Designing a minibinder against a DUF4136 protein

The target is a DUF4136 domain-containing protein from Rhodospirillales, and the sequence used here may be just one domain of it.

Target sequence: MFKRLVSFGAAAIAALTSACEDGPATIPGGWRSAAVWSTMVHASAQGPLWLDVHGQPFGGDGDFKDKVAAAMTNQLVGRQLAFTARRDQADKPEFRVVLAFNAPANADPRDLCAGQIATAAQAGDKVTAVAAFCDKSGLLSSVQGWVAKVEGVDDPRFRRLLGQLTRDLFGSP

Starting binder, a helical minibinder of 66 residues: QTIRDLFDAGLSFSEVLEIYEKEKREEFNKLYGIDPDSPEYDRRFEKFINQYMDEIIRAYDEARAQ

Co-folded model of the target and the binder:
């Protein structure tokens, strides 16, 4: 009886793991400033926050970065936060989110803030992302995530990944 | 004006914030004595530190304007 309950639980866990493998799914980084929300509010008080996008998961579309910034805009509860992919349109460009698609598995979000950003070829149909909220080279928060079996930036599951990354970067008020 | 002096010395927002969070965490721990491993510690500290954020932001904006 007890062994069959453990086996049933293992089968249920395996099914859930399979669904989670396709995502979208996110894992917040281990370190986060206690003042992330207030810092984000300050950084975007008079205009959008700079989104510094790296990687080309869908084949080098010329407007990909602008579409990602648009998809991440207004994804928070409790504040309307806009993003721009254009540094010269940002309110305070010393603050930015660095977003790297298909970064190496060992990517460190501190390296993203330092401008040391690498991307790799996509393995199969899984798009990975790492995002870091930065003040210049200083890390304020980070998140990683993934989604598989998406066709492009307009795919609803890819857009859901972007929303989850945004909410996990900043938390709530 | 200790916060402003740090910005005038050339420290970034995140550098000043790191110093300030460390000092305020020590103060918070003395005032409340909450177990750092308790599930409410981080949320309670976030509330505590955020009551000082307007001062930090004002000092940053003033230093930045010069």
């Amino acid at each position: 009886m007890f062994k069959r309950l453990v086996s049933f639980g293992a089968a249920a866990i395996a099914a859930l793991t399979s669904a989670c493998e396709d995502g979208p799914a996110t894992i917040p980084g281990g370190w986060r400033s206690a003042a992330v929300w207030s810092t984000m509010v300050h950084a975007s008080a008079q205009g959008p926050l700079w989104l510094d996008v790296h990687g080309q998961p869908f084949g080098g579309d010329g407007d990909f970065k602008d579409k990602v910034a648009a998809a991440m805009t207004n994804q928070l509860v409790g504040r309307q936060l806009a993003f721009t992919a254009r540094r010269d349109q940002a309110d305070k460009p010393e603050f930015r989110v660095v977003l790297a698609f298909n970064a190496p598995a060992n990517a460190d979000p501190r390296d993203l803030c330092a401008g040391q950003i690498a991307t790799a070829a996509q393995a199969g149909d899984k798009v990975t992302a790492v995002a870091a909220f930065c003040d210049k080279s200083g890390l304020l928060s980070s998140v990683q995530g993934w989604v598989a079996k998406v066709e492009g930036v307009d795919d609803p599951r890819f857009r859901r990944l972007l929303g989850q990354l945004t909410r996990d970067l900043f938390g709530s008020p | 004006q200790t916060i402003r002096d740090l910005f005038d010395a050339g420290l970034s927002f995140s550098e000043v914030l790191e110093i300030y969070e460390k000092e305020k965490r020590e103060e918070f721990n003395k005032l409340y004595g909450i177990d750092p491993d308790s599930p409410e510690y981080d949320r309670r500290f976030e509330k505590f530190i955020n009551q000082y954020m307007d001062e930090i932001i004002r000092a940053y904006d003033e230093a930045r304007a010069q």

The site on the target has three parts. A loop from Arg32 to Ala35 runs into a helix bearing Ser38, Thr39 and His42. Another loop supplies Lys92 and Glu94, followed by the strand residue Phe95. Asp135, Gly138 and Leu140, also in strands, make up the third part. The binder faces this surface with its second and third helices and the loop residue Ser12.

Every structure and every effect on binding described here is a computational prediction, not a measurement. Each variant is compared with the reference, meaning the best design so far, which at first is the starting binder.

We begin with Asp61Glu, in the binder's third helix. Predicted affinity for the target worsens. Asp61 only grazes the target's His42 and Lys92, whereas the longer glutamate lies against His42 and forms a hydrogen bond with it. These contacts do not explain the decline, but they show that an added hydrogen bond need not improve a design. The reference stays.

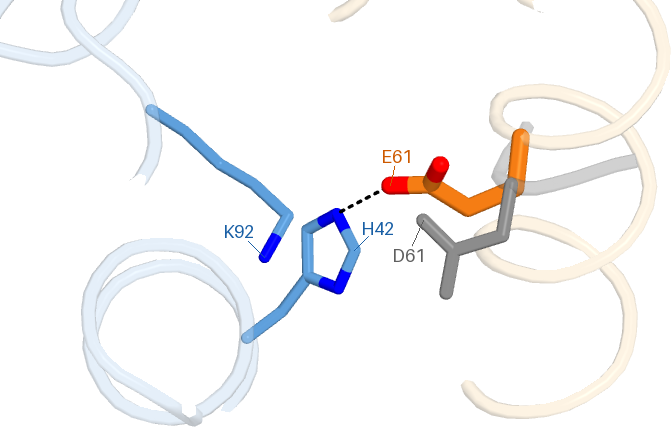
Asp61Glu, with the old side chain in gray, the new one in orange, and the target's His42 and Lys92 in blue. The close-ups each come from a single predicted structure, whose polar contacts are dashed; a bond that most other predictions lack is treated as absent in the text.

As for Arg64Lys, near the end of the same helix, predicted binding suffers. Arginine forms a salt bridge with the target's Glu94, and lysine does too, so the charge pairing survives. One possible reason for the loss is that arginine's broad, flat guanidinium group engages a carboxylate better than lysine's single amino group does. Arg64 is kept.

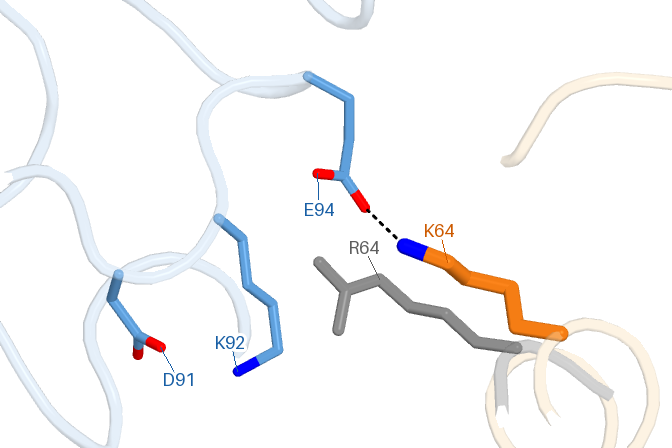
Arg64Lys, shown with the target's Asp91, Lys92 and Glu94.

The expected effect of Ile57Thr is that binding gets much weaker. Ile57, in the third helix, rests against the target's His42. With threonine, the binder cannot be placed reliably on the target, so there are no new contacts to compare. Threonine is smaller and more polar, which suggests that the histidine ring needs a larger nonpolar partner here. Isoleucine stays.

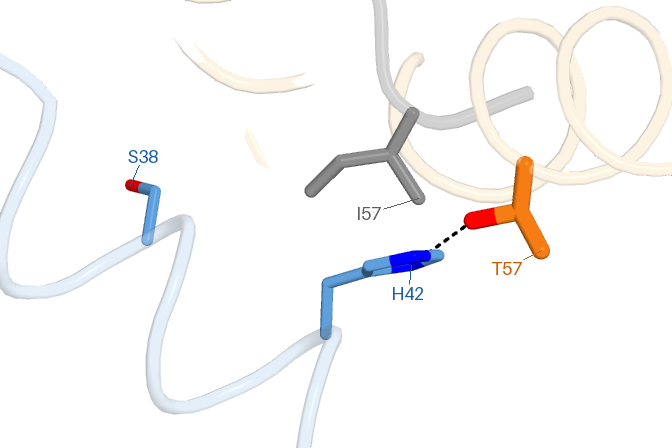
Ile57Thr, shown with the target's Ser38 and His42.

Carrying Leu17Lys, the modelled complex appears far less stable than the reference. Leu17 extends from the binder's second helix to meet the target's Ala35, while the lysine variant has no trustworthy bound arrangement. An alanine methyl group offers nothing to compensate a charge removed from water, which may be why lysine fares so poorly. The substitution is dropped.

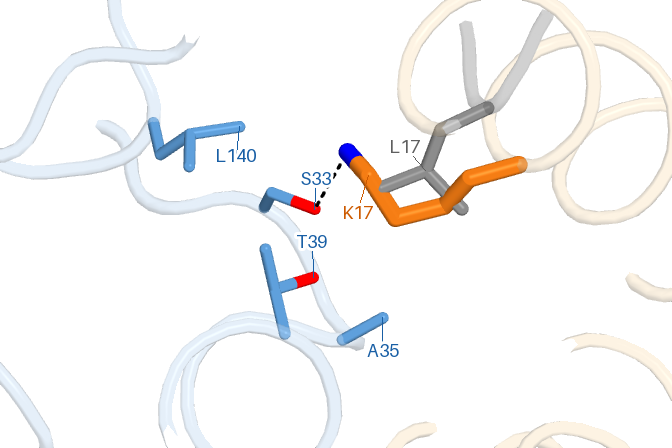
Leu17Lys, shown with the target's Ser33, Ala35, Thr39 and Leu140.

Glu21Asp leaves the design a much weaker binder in the prediction. Glu21, one turn further along the second helix, lies against the target's Ser33 and Ala34, and hydrogen bonds to Ser33 and to the backbone of Ala34. How the aspartate variant sits on the target is uncertain. It keeps the charge but is one methylene shorter, so lost reach is a plausible cause, as is aspartate's lower tendency to form helices. Glutamate is retained.

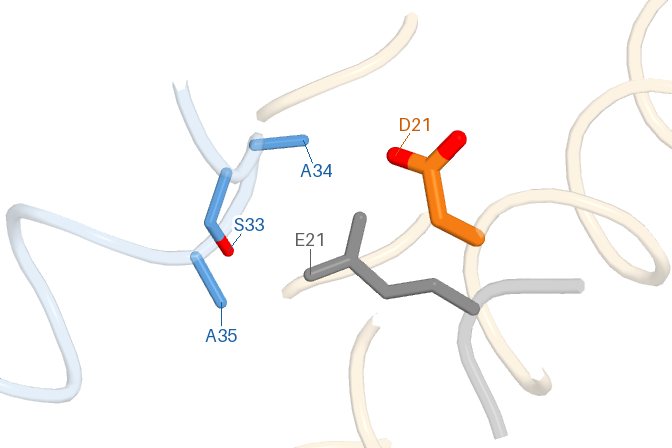
Glu21Asp, shown with the target's Ser33, Ala34 and Ala35.

The Asp61Val substitution severely compromises predicted affinity for the target. Aspartate makes only glancing contact with the target's His42 and Lys92, yet with valine no dependable complex emerges. Such light contacts do not account for so large a loss. Valine removes a charge and is branched close to the backbone, which suits helices poorly, but neither point explains the earlier decline with glutamate. Asp61 remains.

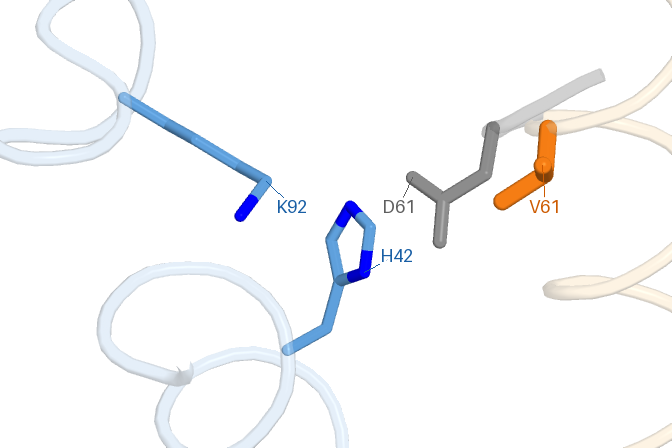
Asp61Val, shown with the target's His42 and Lys92.

Next comes Tyr52Ser, in the third helix. Predicted affinity for the target improves greatly. Neither tyrosine nor serine has a lasting contact with the target, and the gains appear elsewhere: the binder's Asn50 acquires a hydrogen bond to the backbone of the target's Ala34, and the binder's Arg64 settles against the target's Lys92. Removing a bulky ring may let the helix seat itself better, although this is only an inference. The variant becomes the reference, and Ser52 is carried forward.

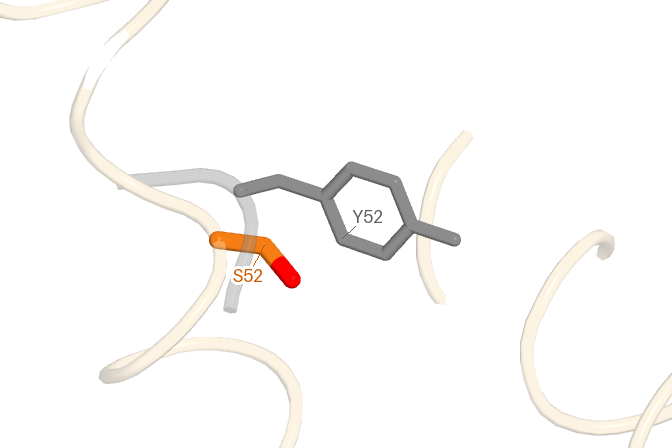
Tyr52Ser, with no target residue near enough to be drawn.

In the case of Glu21His, predicted binding suffers badly. In the new reference, Glu21 hydrogen bonds to the target's Ser33. Histidine instead touches the target's Ala34 and hydrogen bonds to its Ser38, and the binder shifts on the site. In the second helix, Ser14 now meets the target's Leu140, Leu17 meets its Ser38, and Glu18 hydrogen bonds to its Ser33. In the third helix, Phe45 and Glu46 both leave the target's Ala34, and Glu46 loses a salt bridge to the target's Arg32. The gains on one helix apparently fail to repay the losses on the other, and the variant is set aside.

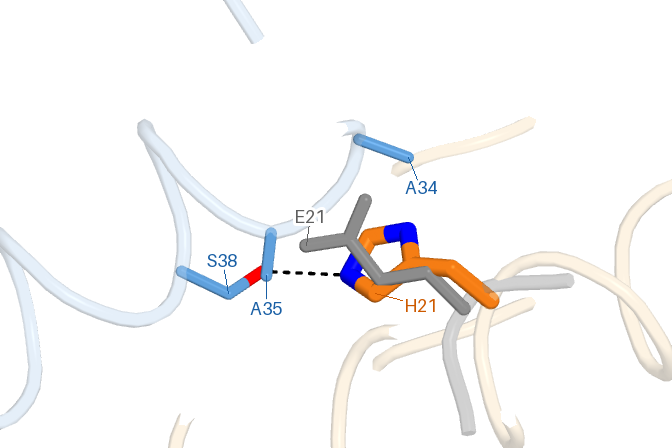
Glu21His, with the old binder superimposed on the new pose, beside the target's Ala34, Ala35 and Ser38.

The predicted effect of Leu17Val is that binding gets far weaker. Leucine touches the target's Ala35, and the valine variant cannot be positioned with confidence. Valine is nonpolar, so a buried charge cannot be the explanation this time. Taken with the lysine result, this suggests that position 17 needs leucine's reach and shape as well as its hydrophobicity. Leu17 stays.

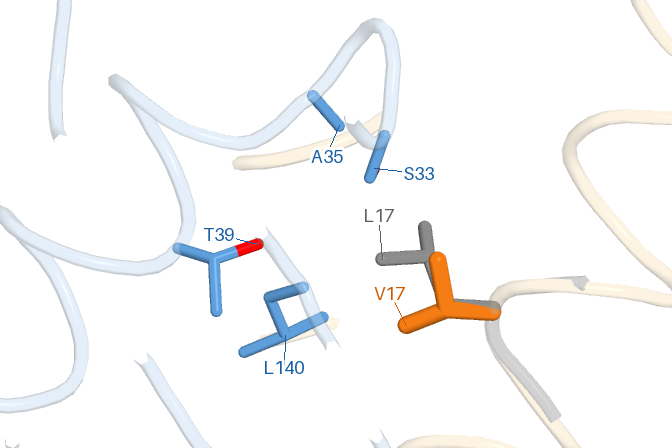
Leu17Val, with the variant superimposed on the earlier design's pose, beside the target's Ser33, Ala35, Thr39 and Leu140.

With Ala63His, near the end of the third helix, the modelled complex appears more stable than the reference. Neither residue holds a steady contact with the target, but the binder's Asn50, several turns away, gains contact with the target's Ala35. The contacts do not reveal how the effect travels that far. This variant becomes the reference, which now carries Tyr52Ser + Ala63His.

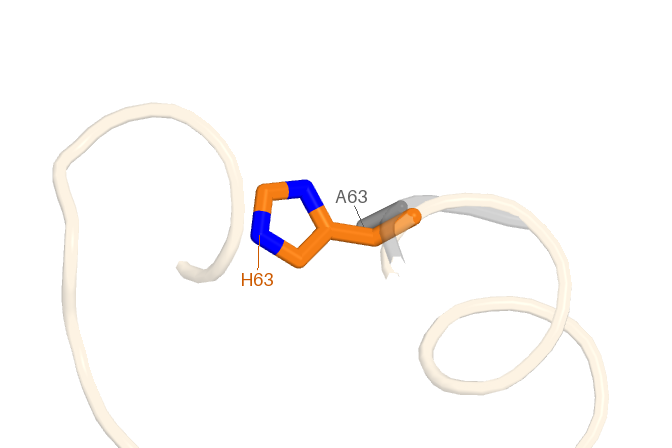
Ala63His, with no target residue close enough to appear.

Tyr60Ala leaves the design about as good a binder, according to the prediction. The tyrosine, in the third helix, lies against the target's His42 and Phe95 and hydrogen bonds to its Glu94. Alanine merely brushes His42, and the binder's Asn50 also loses its close packing with the target's Ser38. The contacts would suggest a loss, so the lesson is that a side chain can look well engaged and still be dispensable. With no gain, the reference keeps tyrosine.

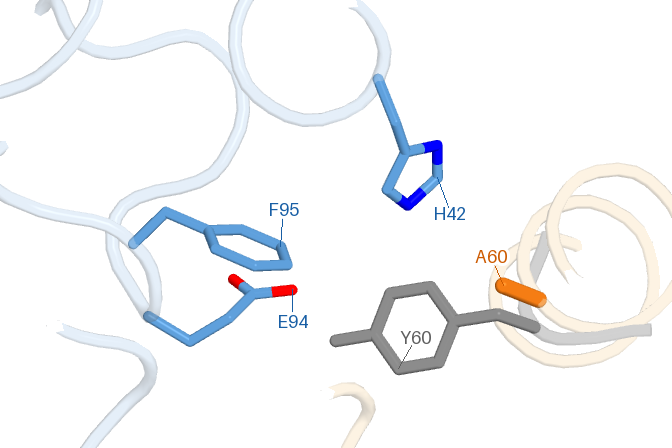
Tyr60Ala, shown with the target's His42, Glu94 and Phe95.

The Asp61Glu substitution, tried again on the current reference, largely spares predicted affinity. Aspartate still only skims the target's His42 and Lys92, and glutamate rests against His42, this time without the hydrogen bond. The same change was unfavorable in the starting binder, so its effect seems to depend on the rest of the sequence. It is not adopted.

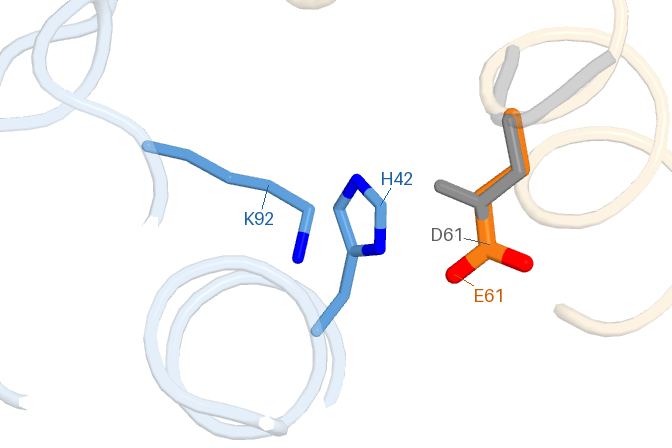
Asp61Glu, drawn beside the target's His42 and Lys92.

Now take Phe13Leu, at the start of the second helix. Predicted affinity for the target worsens sharply. The phenylalanine ring touches the target's Thr39, His42 and Phe95, while its backbone hydrogen bonds to the target's Asp135. Leucine keeps the backbone bond but packs only against Phe95. The binder's Ser14 also loses its side-chain hydrogen bond to Asp135, and the binder's Ile49 and Asn50 come away from the target's Ala35. New contacts, from Ser14 to the target's Gly138 and Leu140 and from the binder's Glu21 to the target's Ser33, do not compensate. The broad aromatic ring probably bridges the target's helix and strand in a way that leucine cannot. Phe13 is kept.

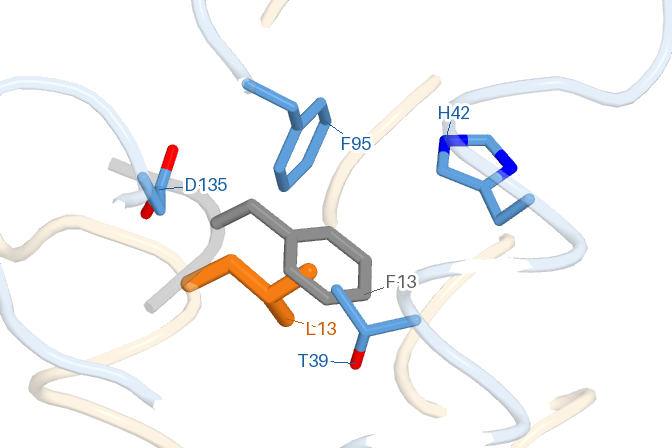
Phe13Leu, shown with the target's Thr39, His42, Phe95 and Asp135.

As for Gln1Met, predicted binding is essentially unaffected. This position lies in the loop at the binder's amino terminus, where neither the polar amide nor the nonpolar thioether keeps in touch with the target. The reference is unchanged.

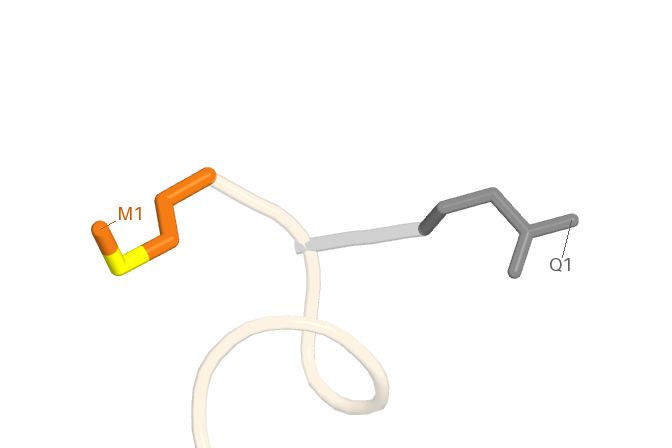
Gln1Met, with the old binder superimposed on the new pose and no target residue near enough to be drawn.

The expected effect of Phe48Tyr is that binding gets neither appreciably stronger nor weaker. The substitution adds a hydroxyl to a ring in the third helix. Although the neighboring Ile49 belongs to the interface, neither ring at position 48 makes a persistent target contact, so the hydroxyl presumably has no partner there. Phenylalanine stays.

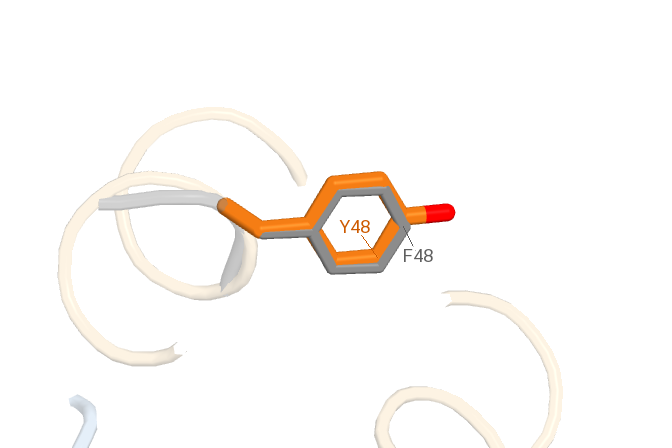
Phe48Tyr, with no target residue close enough to be shown.

Carrying Glu26Lys, the modelled complex appears about as stable as the reference. This reverses a charge in the second helix, but neither side chain steadily engages the target, which probably explains the tolerance. The substitution is not carried forward.

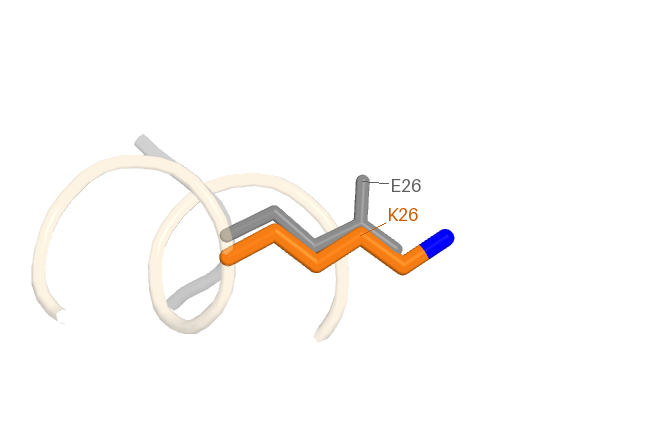
Glu26Lys, with no target residue near enough to appear.

The best design overall is Tyr52Ser + Ala63His. It is predicted to bind far better than the starting binder, and its interface is modelled with confidence.

Final sequence: QTIRDLFDAGLSFSEVLEIYEKEKREEFNKLYGIDPDSPEYDRRFEKFINQSMDEIIRAYDEHRAQ

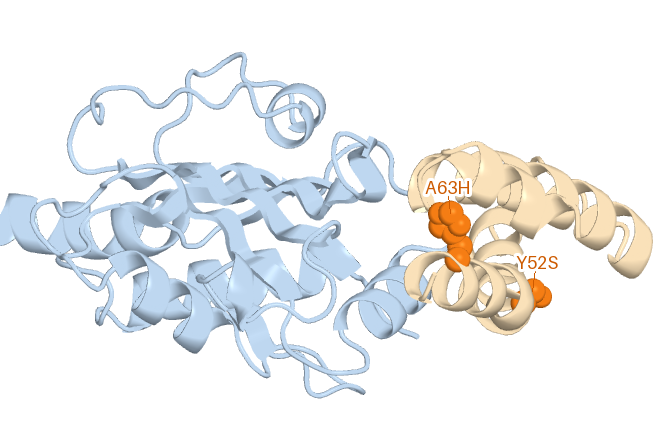
The whole final complex, with the target in pale blue, the binder in pale orange, and the side chains from Tyr52Ser + Ala63His as orange spheres.

For this target, the predictions favor well-fitted nonpolar side chains at three binder positions: an aromatic ring at 13 against the target's Thr39, His42 and Phe95, leucine at 17 against its Ala35, and isoleucine at 57 against its His42. They also favor arginine over lysine at 64, opposite the target's Glu94 and Lys92. Glutamate is preferred at 21 over both alternatives tried, although it has no steady target contact in the final model.

Other binder positions line the modelled interface but were never varied, so their needs are less certain. Ser12 and Ser14 hydrogen bond to the target's Asp135, and Phe45, Ile49 and Met53 cover the small nonpolar patch formed by its Ala34 and Ala35. The binder's Glu46 pairs with the target's Arg32, while the binder's Asn50 hydrogen bonds to the target's Ala34 and Ser38.

The predictions disfavor smaller side chains at binder positions 13, 17, 21 and 57, even chemically similar ones, as well as lysine at 17, histidine at 21 and valine at 61. They are largely indifferent to the substitutions tried at 1, 26, 48 and 60. What they favor most is keeping the contact residues intact and combining them with serine at 52 and histidine at 63, two positions that seem to help without steadily touching the target.